Substitutions in a minibinder against a Giovannonibacteria thioesterase domain

The starting design was an 88-residue helical minibinder modelled against a thioesterase domain-containing protein from Candidatus Giovannonibacteria. All structures, and all gains and losses reported here, were computational estimates rather than measurements.

Target: MKLTEKNIQKLKKEFFEWPATKSHNLTLNELHRGKAEAYLLLTNIVLTPHPIPMVNGLMIATMSSMVGVYAVKTLISDEYPVLITSHPIKLFEPTVLDEKSLIIKTWVTNNRKARSDVISVAAQIISYNGRLKAKCIFYYKIVPKETMEHRLLSLTKQ

Starting design: SLEDLFAQYPKSIQKRIVDAAKKFGAEFMAVQLKKAAARGEKPDENGRVKYDSREFLQTLFAKADKKGFSNDEMILVAYFAIQIKNNQ

Computed backbone of the complex, before any changes:
């Protein structure tokens, strides 16, 4: 599938309207074939219970996996990426609220080479001043639309 | 959410934030277009050129800081500048 500007705007709008991204201040910046980049704008909403307000490291992993979904979505059309596993997130240093923003960069690393239904995505998370905060690798199973719809109907049957 | 934070500000501050987002975003993109032209790079079909996402945030935060915005206000300036850039 060729990635058109209309498809890019559709994906950006979809991301923007997703309640989970709104509640976590996650905003998609750029989409390219196999790549997605977002800003995570830091407010008090992501604090740890420590005396020093710090970003929760598992929150960084969760936000990165949400961005990674859209790296995959640039390569598919009528399929759904479903996170099935990941490497443990590597955290290099804490992120404090005064850093204002993280940049989450994701890119497909192994587009269906090992399995036709699994795509791997690497993530690198940096501060806007260039400090490396975290890395991770996510694995998504590509589920056909009809299969997903059938499963959803089965789960919600009366 | 950032929209809830924004709503807590007085209307005059809300206007300052949105006006700054429009101004700083436009200024950044104008500079990027000049840089691209100097490289011989043509804009895409929507008049956009590639730019460094770190440079975008650095520019917005520096401009907002110079104008005396608080940290939360700077984050809101960036939030609205991103929405405007993305046609949201």

Binder helix 3 lay across the target's strands at Tyr39, Ile103 and Tyr128. Helix 4 ran from target Lys100 past Leu41 and Thr27 to the helical residues Lys12 and Phe16. Each variant was compared with its parent, the best design up to that point. Substituted residues always belong to the binder.

The first variant changed Asn71 to Gln and Ile82 to Val. Asn71 had grazed target Asp98 and Lys100, and Ile82 had rested on target Thr27 and Tyr39. The variant was a stronger predicted hit and became the parent. Val82 kept both contacts, while Gln71 packed on target Lys100 and hydrogen-bonded to the Leu97 backbone, a reach its extra methylene may have allowed.

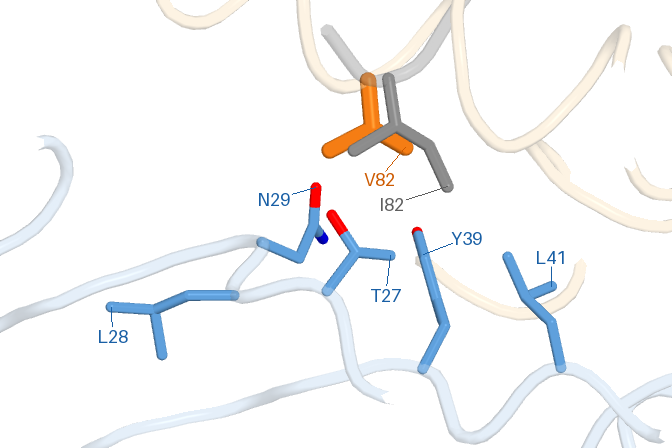
Ile82 to Val near target Thr27 and Tyr39, with the old side chain gray, the new one orange and target residues blue. Only one of the repeated predictions is pictured each time, with dashes for its possible hydrogen bonds; the text follows the consensus of the predictions, so the two can differ.

The next changed Asn46 to Arg and Phe61 to Glu. Asn46 had hydrogen-bonded to target Glu5, and Phe61 had packed against target Lys100, Ser101 and Tyr128. Predicted binding was far worse than the parent's. No reliable pose emerged; replacing a packed ring with a carboxylate may have been costly.

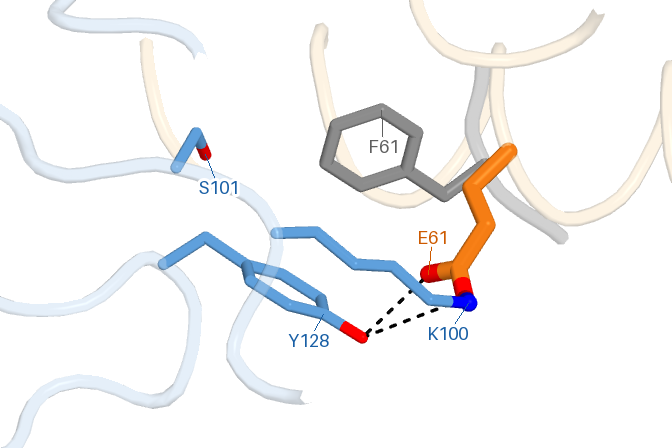
Phe61 to Glu near target Lys100, Ser101 and Tyr128.

Ile75 to Asn was paired with Tyr79 to Phe. Both original residues had touched target Leu41, and Ile75 also Thr43 and Lys100. With these substitutions, affinity was expected to fall sharply. Phe79 added contact with target Phe16, while Asn75 exchanged some packing for backbone hydrogen bonds to target Leu42 and Lys100, perhaps poor compensation for burying an amide.

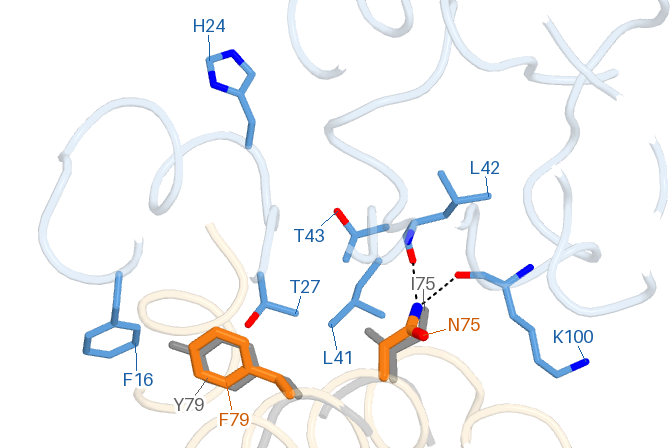
Ile75 to Asn and Tyr79 to Phe near target Phe16, Leu41, Thr43 and Lys100.

Ile75 to Ala, at the same site, accompanied Asn86 to His. Asn86 had hydrogen-bonded to target Lys12 and the Leu28 backbone. Modelled affinity was reduced. His86 preserved both bonds, but Ala75 scarcely reached the target, suggesting that lost nonpolar bulk contributed.

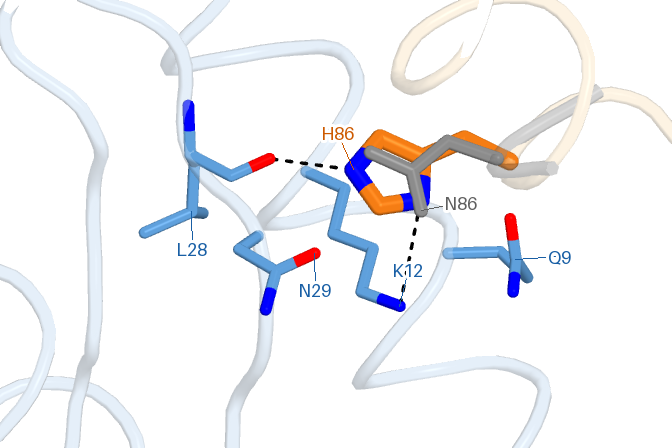
Asn86 to His near target Lys12, Leu28 and Asn29.

Another variant changed Leu57 to Tyr and Lys85 to Leu. Leu57 had sat among target Tyr39, Ile103 and Tyr128, while Lys85 had hydrogen-bonded to target Asn29 and formed a salt bridge with Glu30. Much predicted affinity was lost as a result. No dependable pose was obtained. Tyrosine may have crowded the site, and leucine could not supply lysine's polar interactions.

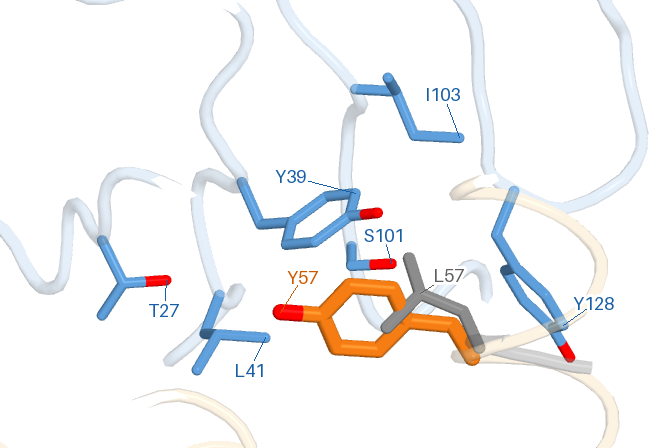
Leu57 to Tyr near target Tyr39, Ile103 and Tyr128.

Asn86 to Ser and Gln88 to Asn shortened two residues near the binder's C-terminus. Asn86 had engaged target Lys12 and Leu28, and Gln88 target Phe16 and the Lys12 backbone. This variant was a weaker predicted hit. Both replacements largely lost touch with the target, apparently for want of reach, and the salt bridge from binder Lys85 disappeared.

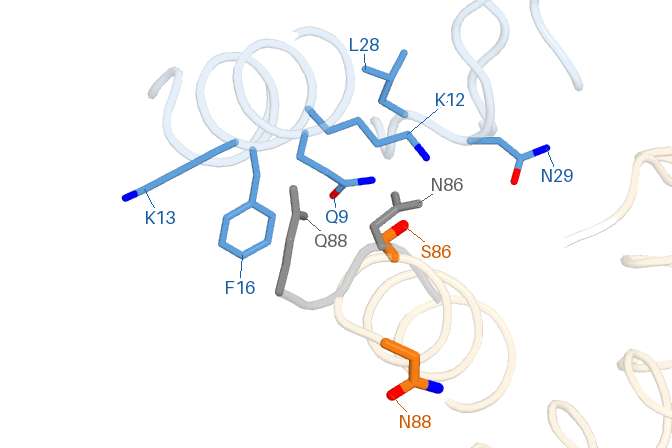
Asn86 to Ser and Gln88 to Asn near target Lys12, Phe16 and Leu28.

Asn46 to Arg and Leu57 to Tyr were then combined, altering the bond to target Glu5 and the packing at Tyr39, Ile103 and Tyr128. Computed binding was much poorer than the parent's. Arg46 only brushed target Glu5, despite their opposite charges. Tyr57 touched target Tyr39 and Leu41 but left Ile103 and Tyr128, consistent with a ring too large for leucine's place.

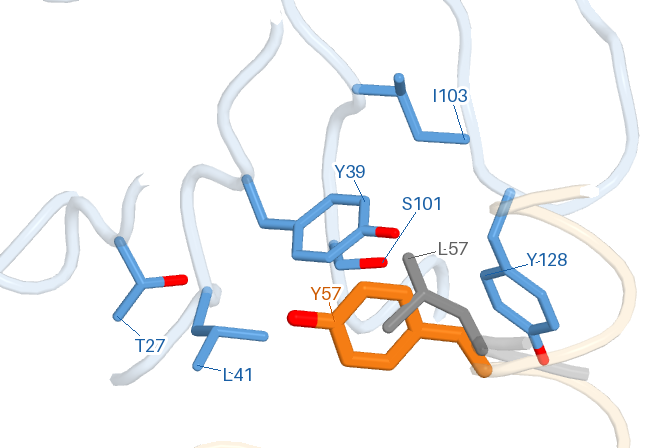
Leu57 to Tyr near target Tyr39, Leu41, Ile103 and Tyr128.

Ser53 to Val was tested with Phe56 to Ala. Both had packed on target Tyr39, and Ser53 had also hydrogen-bonded to target Glu37. Affinity was expected to decrease greatly. The complex could not be modelled with confidence, plausibly because a bonding hydroxyl and an aromatic contact were removed together.

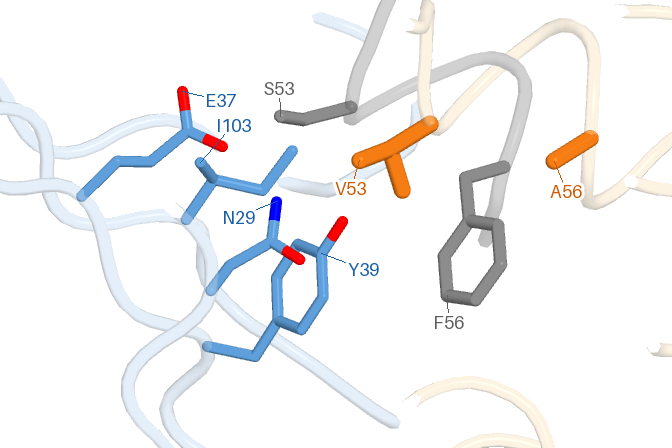
Ser53 to Val and Phe56 to Ala near target Glu37 and Tyr39, laid onto the parent's pose.

Arg54 to Ile came with Asn86 to Gln. Arg54 had stretched over target Ile103, Ile126, Tyr128 and Gly130 and hydrogen-bonded to the Asn129 backbone; Asn86 had bonded to target Lys12 and Leu28. Predicted affinity was lower. Ile54 retained only target Ile126, and Gln86 lost the bond to Lys12. Isoleucine probably lacked the length, as well as the donor groups, to replace arginine.

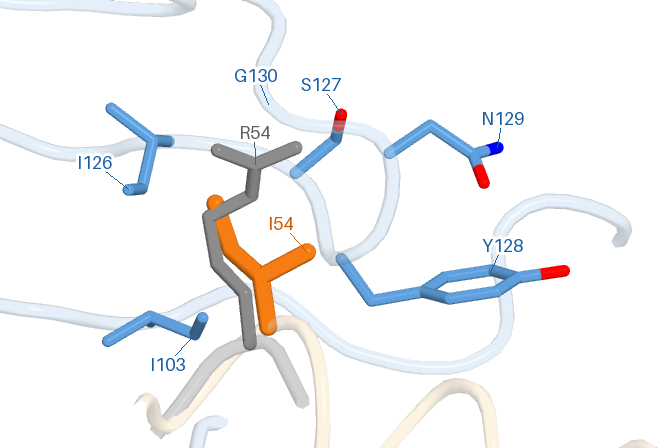
Arg54 to Ile near target Ile126, Tyr128 and Asn129.

The following variant changed Asp72 to Asn and Tyr79 to Thr. Asp72 had skimmed target Thr43, and Tyr79 had leaned on target Leu41. The pair cost affinity in the model. Asn72 gained a hydrogen bond to target Thr43, but Thr79 touched Thr27 instead of Leu41, and the loss of the ring may have outweighed that bond.

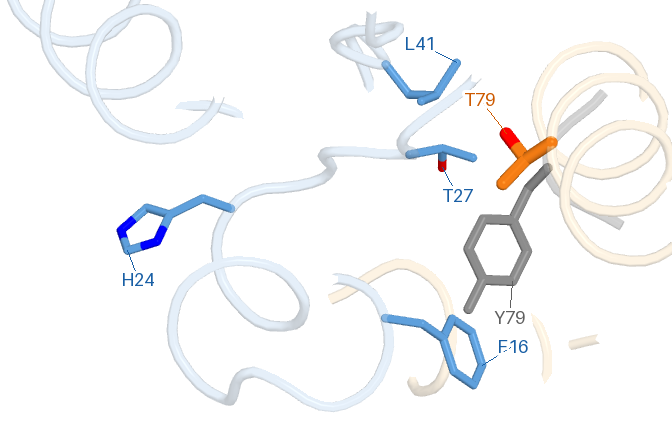
Tyr79 to Thr near target Thr27 and Leu41.

Arg54 to His and Tyr79 to Ile altered the residues lying on target Ile126 to Gly130 and on Leu41, respectively. The variant was a far weaker predicted hit. His54 kept most of the packing but not the bond to target Asn129, and Ile79 touched target Thr27 and Leu41. The missing bond may have mattered, although the contacts did not explain so large a drop.

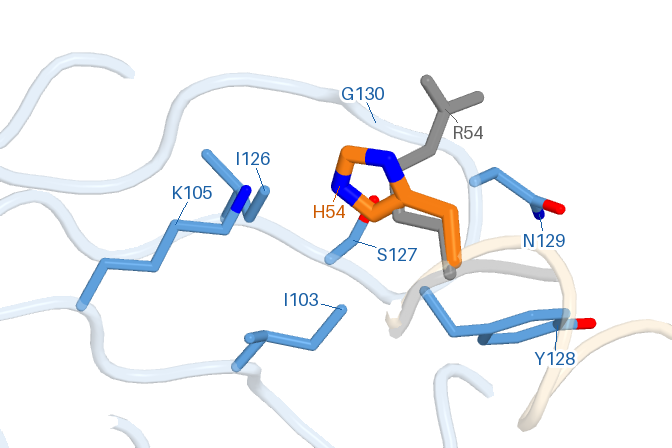
Arg54 to His near target Ile103, Ile126, Tyr128 and Asn129.

Phe56 to Leu was paired with Gln71 to Ile. Phe56 had contacted target Tyr39, and Gln71 target Lys100 and the Leu97 backbone. Modelled binding fell far below the parent's. No trustworthy pose was found. Leucine may have matched the target's tyrosine poorly, and isoleucine's side chain could not form glutamine's hydrogen bond.

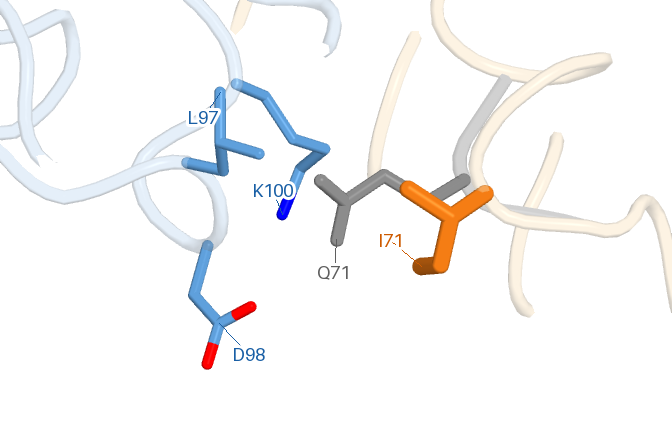
Gln71 to Ile near target Leu97, Asp98 and Lys100, laid onto the parent's pose.

Asn86 to Arg and Gln88 to Leu revisited the amides facing target Lys12, Phe16 and Leu28. A large decrease in affinity was predicted. Arg86 lost both hydrogen bonds and Leu88 made no lasting contact. Repulsion between the arginine and target Lys12 may have added to the loss.

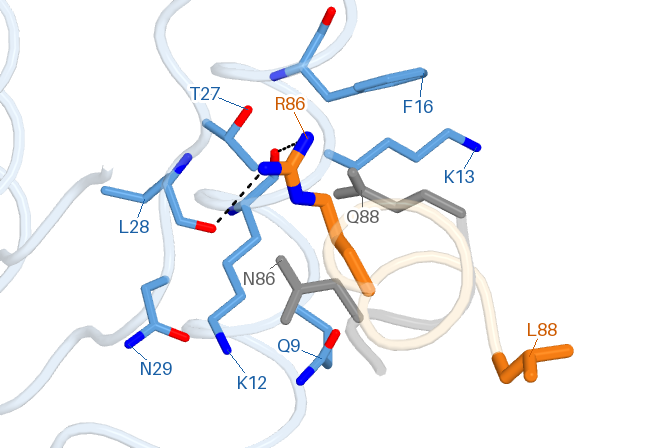
Asn86 to Arg and Gln88 to Leu near target Lys12, Phe16 and Leu28.

Arg48 to Ala accompanied Gln83 to Tyr. Arg48 had made no persistent contact, whereas Gln83 had packed on target Phe16 and hydrogen-bonded to Thr27. Computed affinity was reduced. Ala48 remained out of contact, and Tyr83 kept the packing without the bond, suggesting that a flexible amide suited this site better.

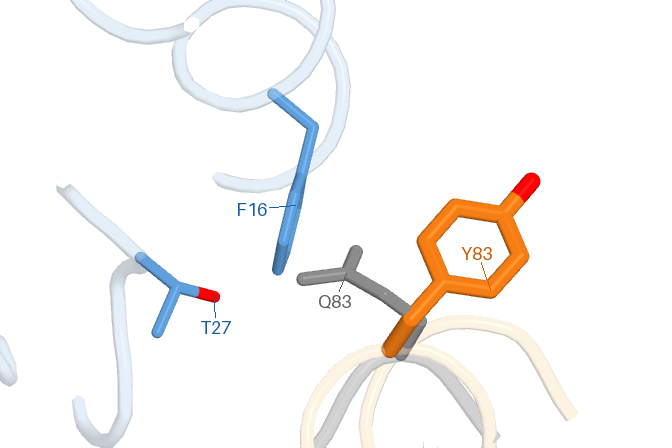
Gln83 to Tyr near target Phe16 and Thr27.

Arg54 to Tyr was combined with Ile75 to Val. Arg54 had bonded to the target's Asn129 backbone, and Ile75 had covered target Leu41, Thr43 and Lys100. Predicted affinity was lost as a result. Both replacements kept their packing partners, and Tyr54 added target Lys105. Like isoleucine and histidine, however, tyrosine missed the backbone bond, a possible shared weakness.

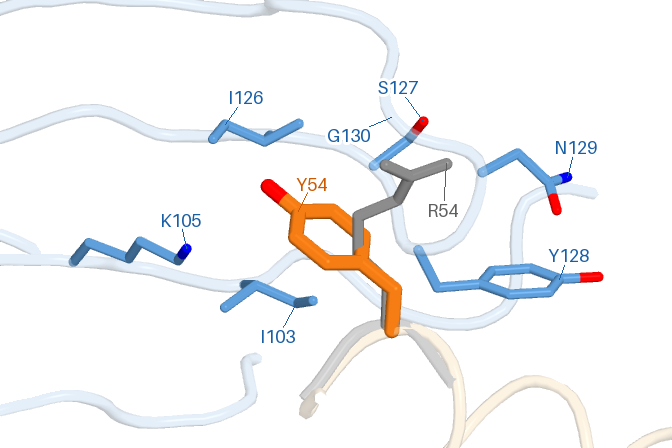
Arg54 to Tyr near target Lys105, Ile126, Tyr128 and Asn129.

Met74 to Gln came with Phe80 to Tyr. Met74 had packed on target Lys100, while Phe80 had no consistent partner on the target. The variant was a stronger predicted hit and replaced the parent. Gln74 hydrogen-bonded to target Lys100, and Tyr80 stayed out of contact. An amide plausibly complemented the lysine better than methionine had, though neither substitution was tested alone.

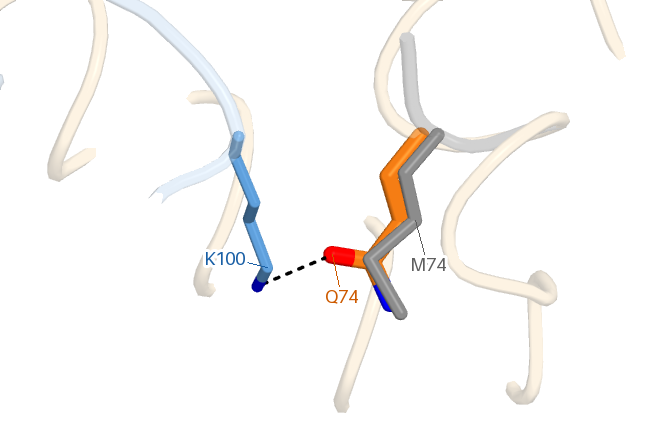
Met74 to Gln near target Lys100.

On this parent, Gln58 to Ala was paired with Ala78 to Val. Gln58 had packed on target Tyr128 and bonded to its backbone; Ala78 had made no stable contact. Predicted binding was better than the parent's, and both substitutions were kept. Ala58 retained only the packing, and Val78 lightly touched target Leu41. Binder Ser53 gained hydrogen bonds to target Asn29 and Tyr39, so helix 3 may have settled differently, but the substituted residues' own contacts did not explain the gain.

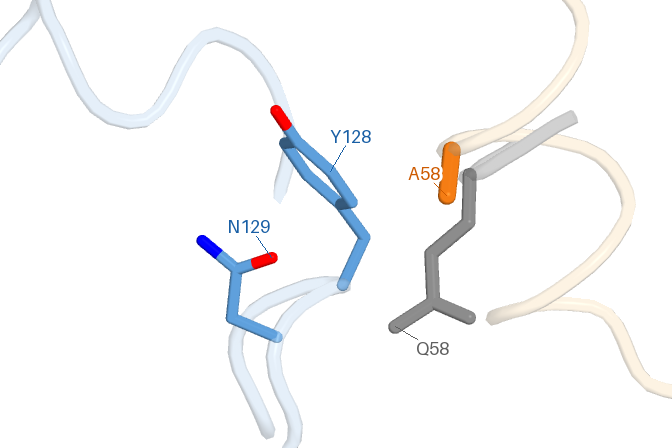
Gln58 to Ala near target Tyr128 and Asn129.

The best design carried Gln58 to Ala, Asn71 to Gln, Met74 to Gln, Ala78 to Val, Phe80 to Tyr and Ile82 to Val. It was predicted to bind far better than the starting design, with a confidently modelled interface.

Final design: SLEDLFAQYPKSIQKRIVDAAKKFGAEFMAVQLKKAAARGEKPDENGRVKYDSREFLATLFAKADKKGFSQDEQILVVYYAVQIKNNQ

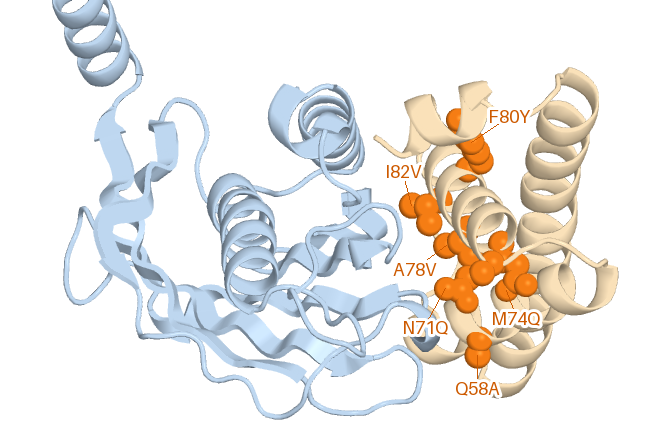
The final complex, with the target pale blue, the binder pale orange and side chains differing from the start as orange spheres.

Because substitutions came in pairs, individual preferences remained inferences. The predictions favored a nonpolar core, with binder Phe56, Leu57 and Phe61 over target Tyr39, Ile103 and Tyr128, and binder Ile75 and Tyr79 on target Leu41. Around it they favored polar side chains of the right reach: Ser53 at target Glu37, Arg54 at the Asn129 backbone, Gln71 and Gln74 at Leu97 and Lys100, Lys85 at Asn29 and Glu30, and Asn86 at Lys12 and Leu28. Binder positions 58 and 82 accepted smaller nonpolar residues. The predictions disfavored variants that shrank core residues or made them polar, enlarged Leu57, replaced Arg54, or put positive charge beside target Lys12 at binder position 86.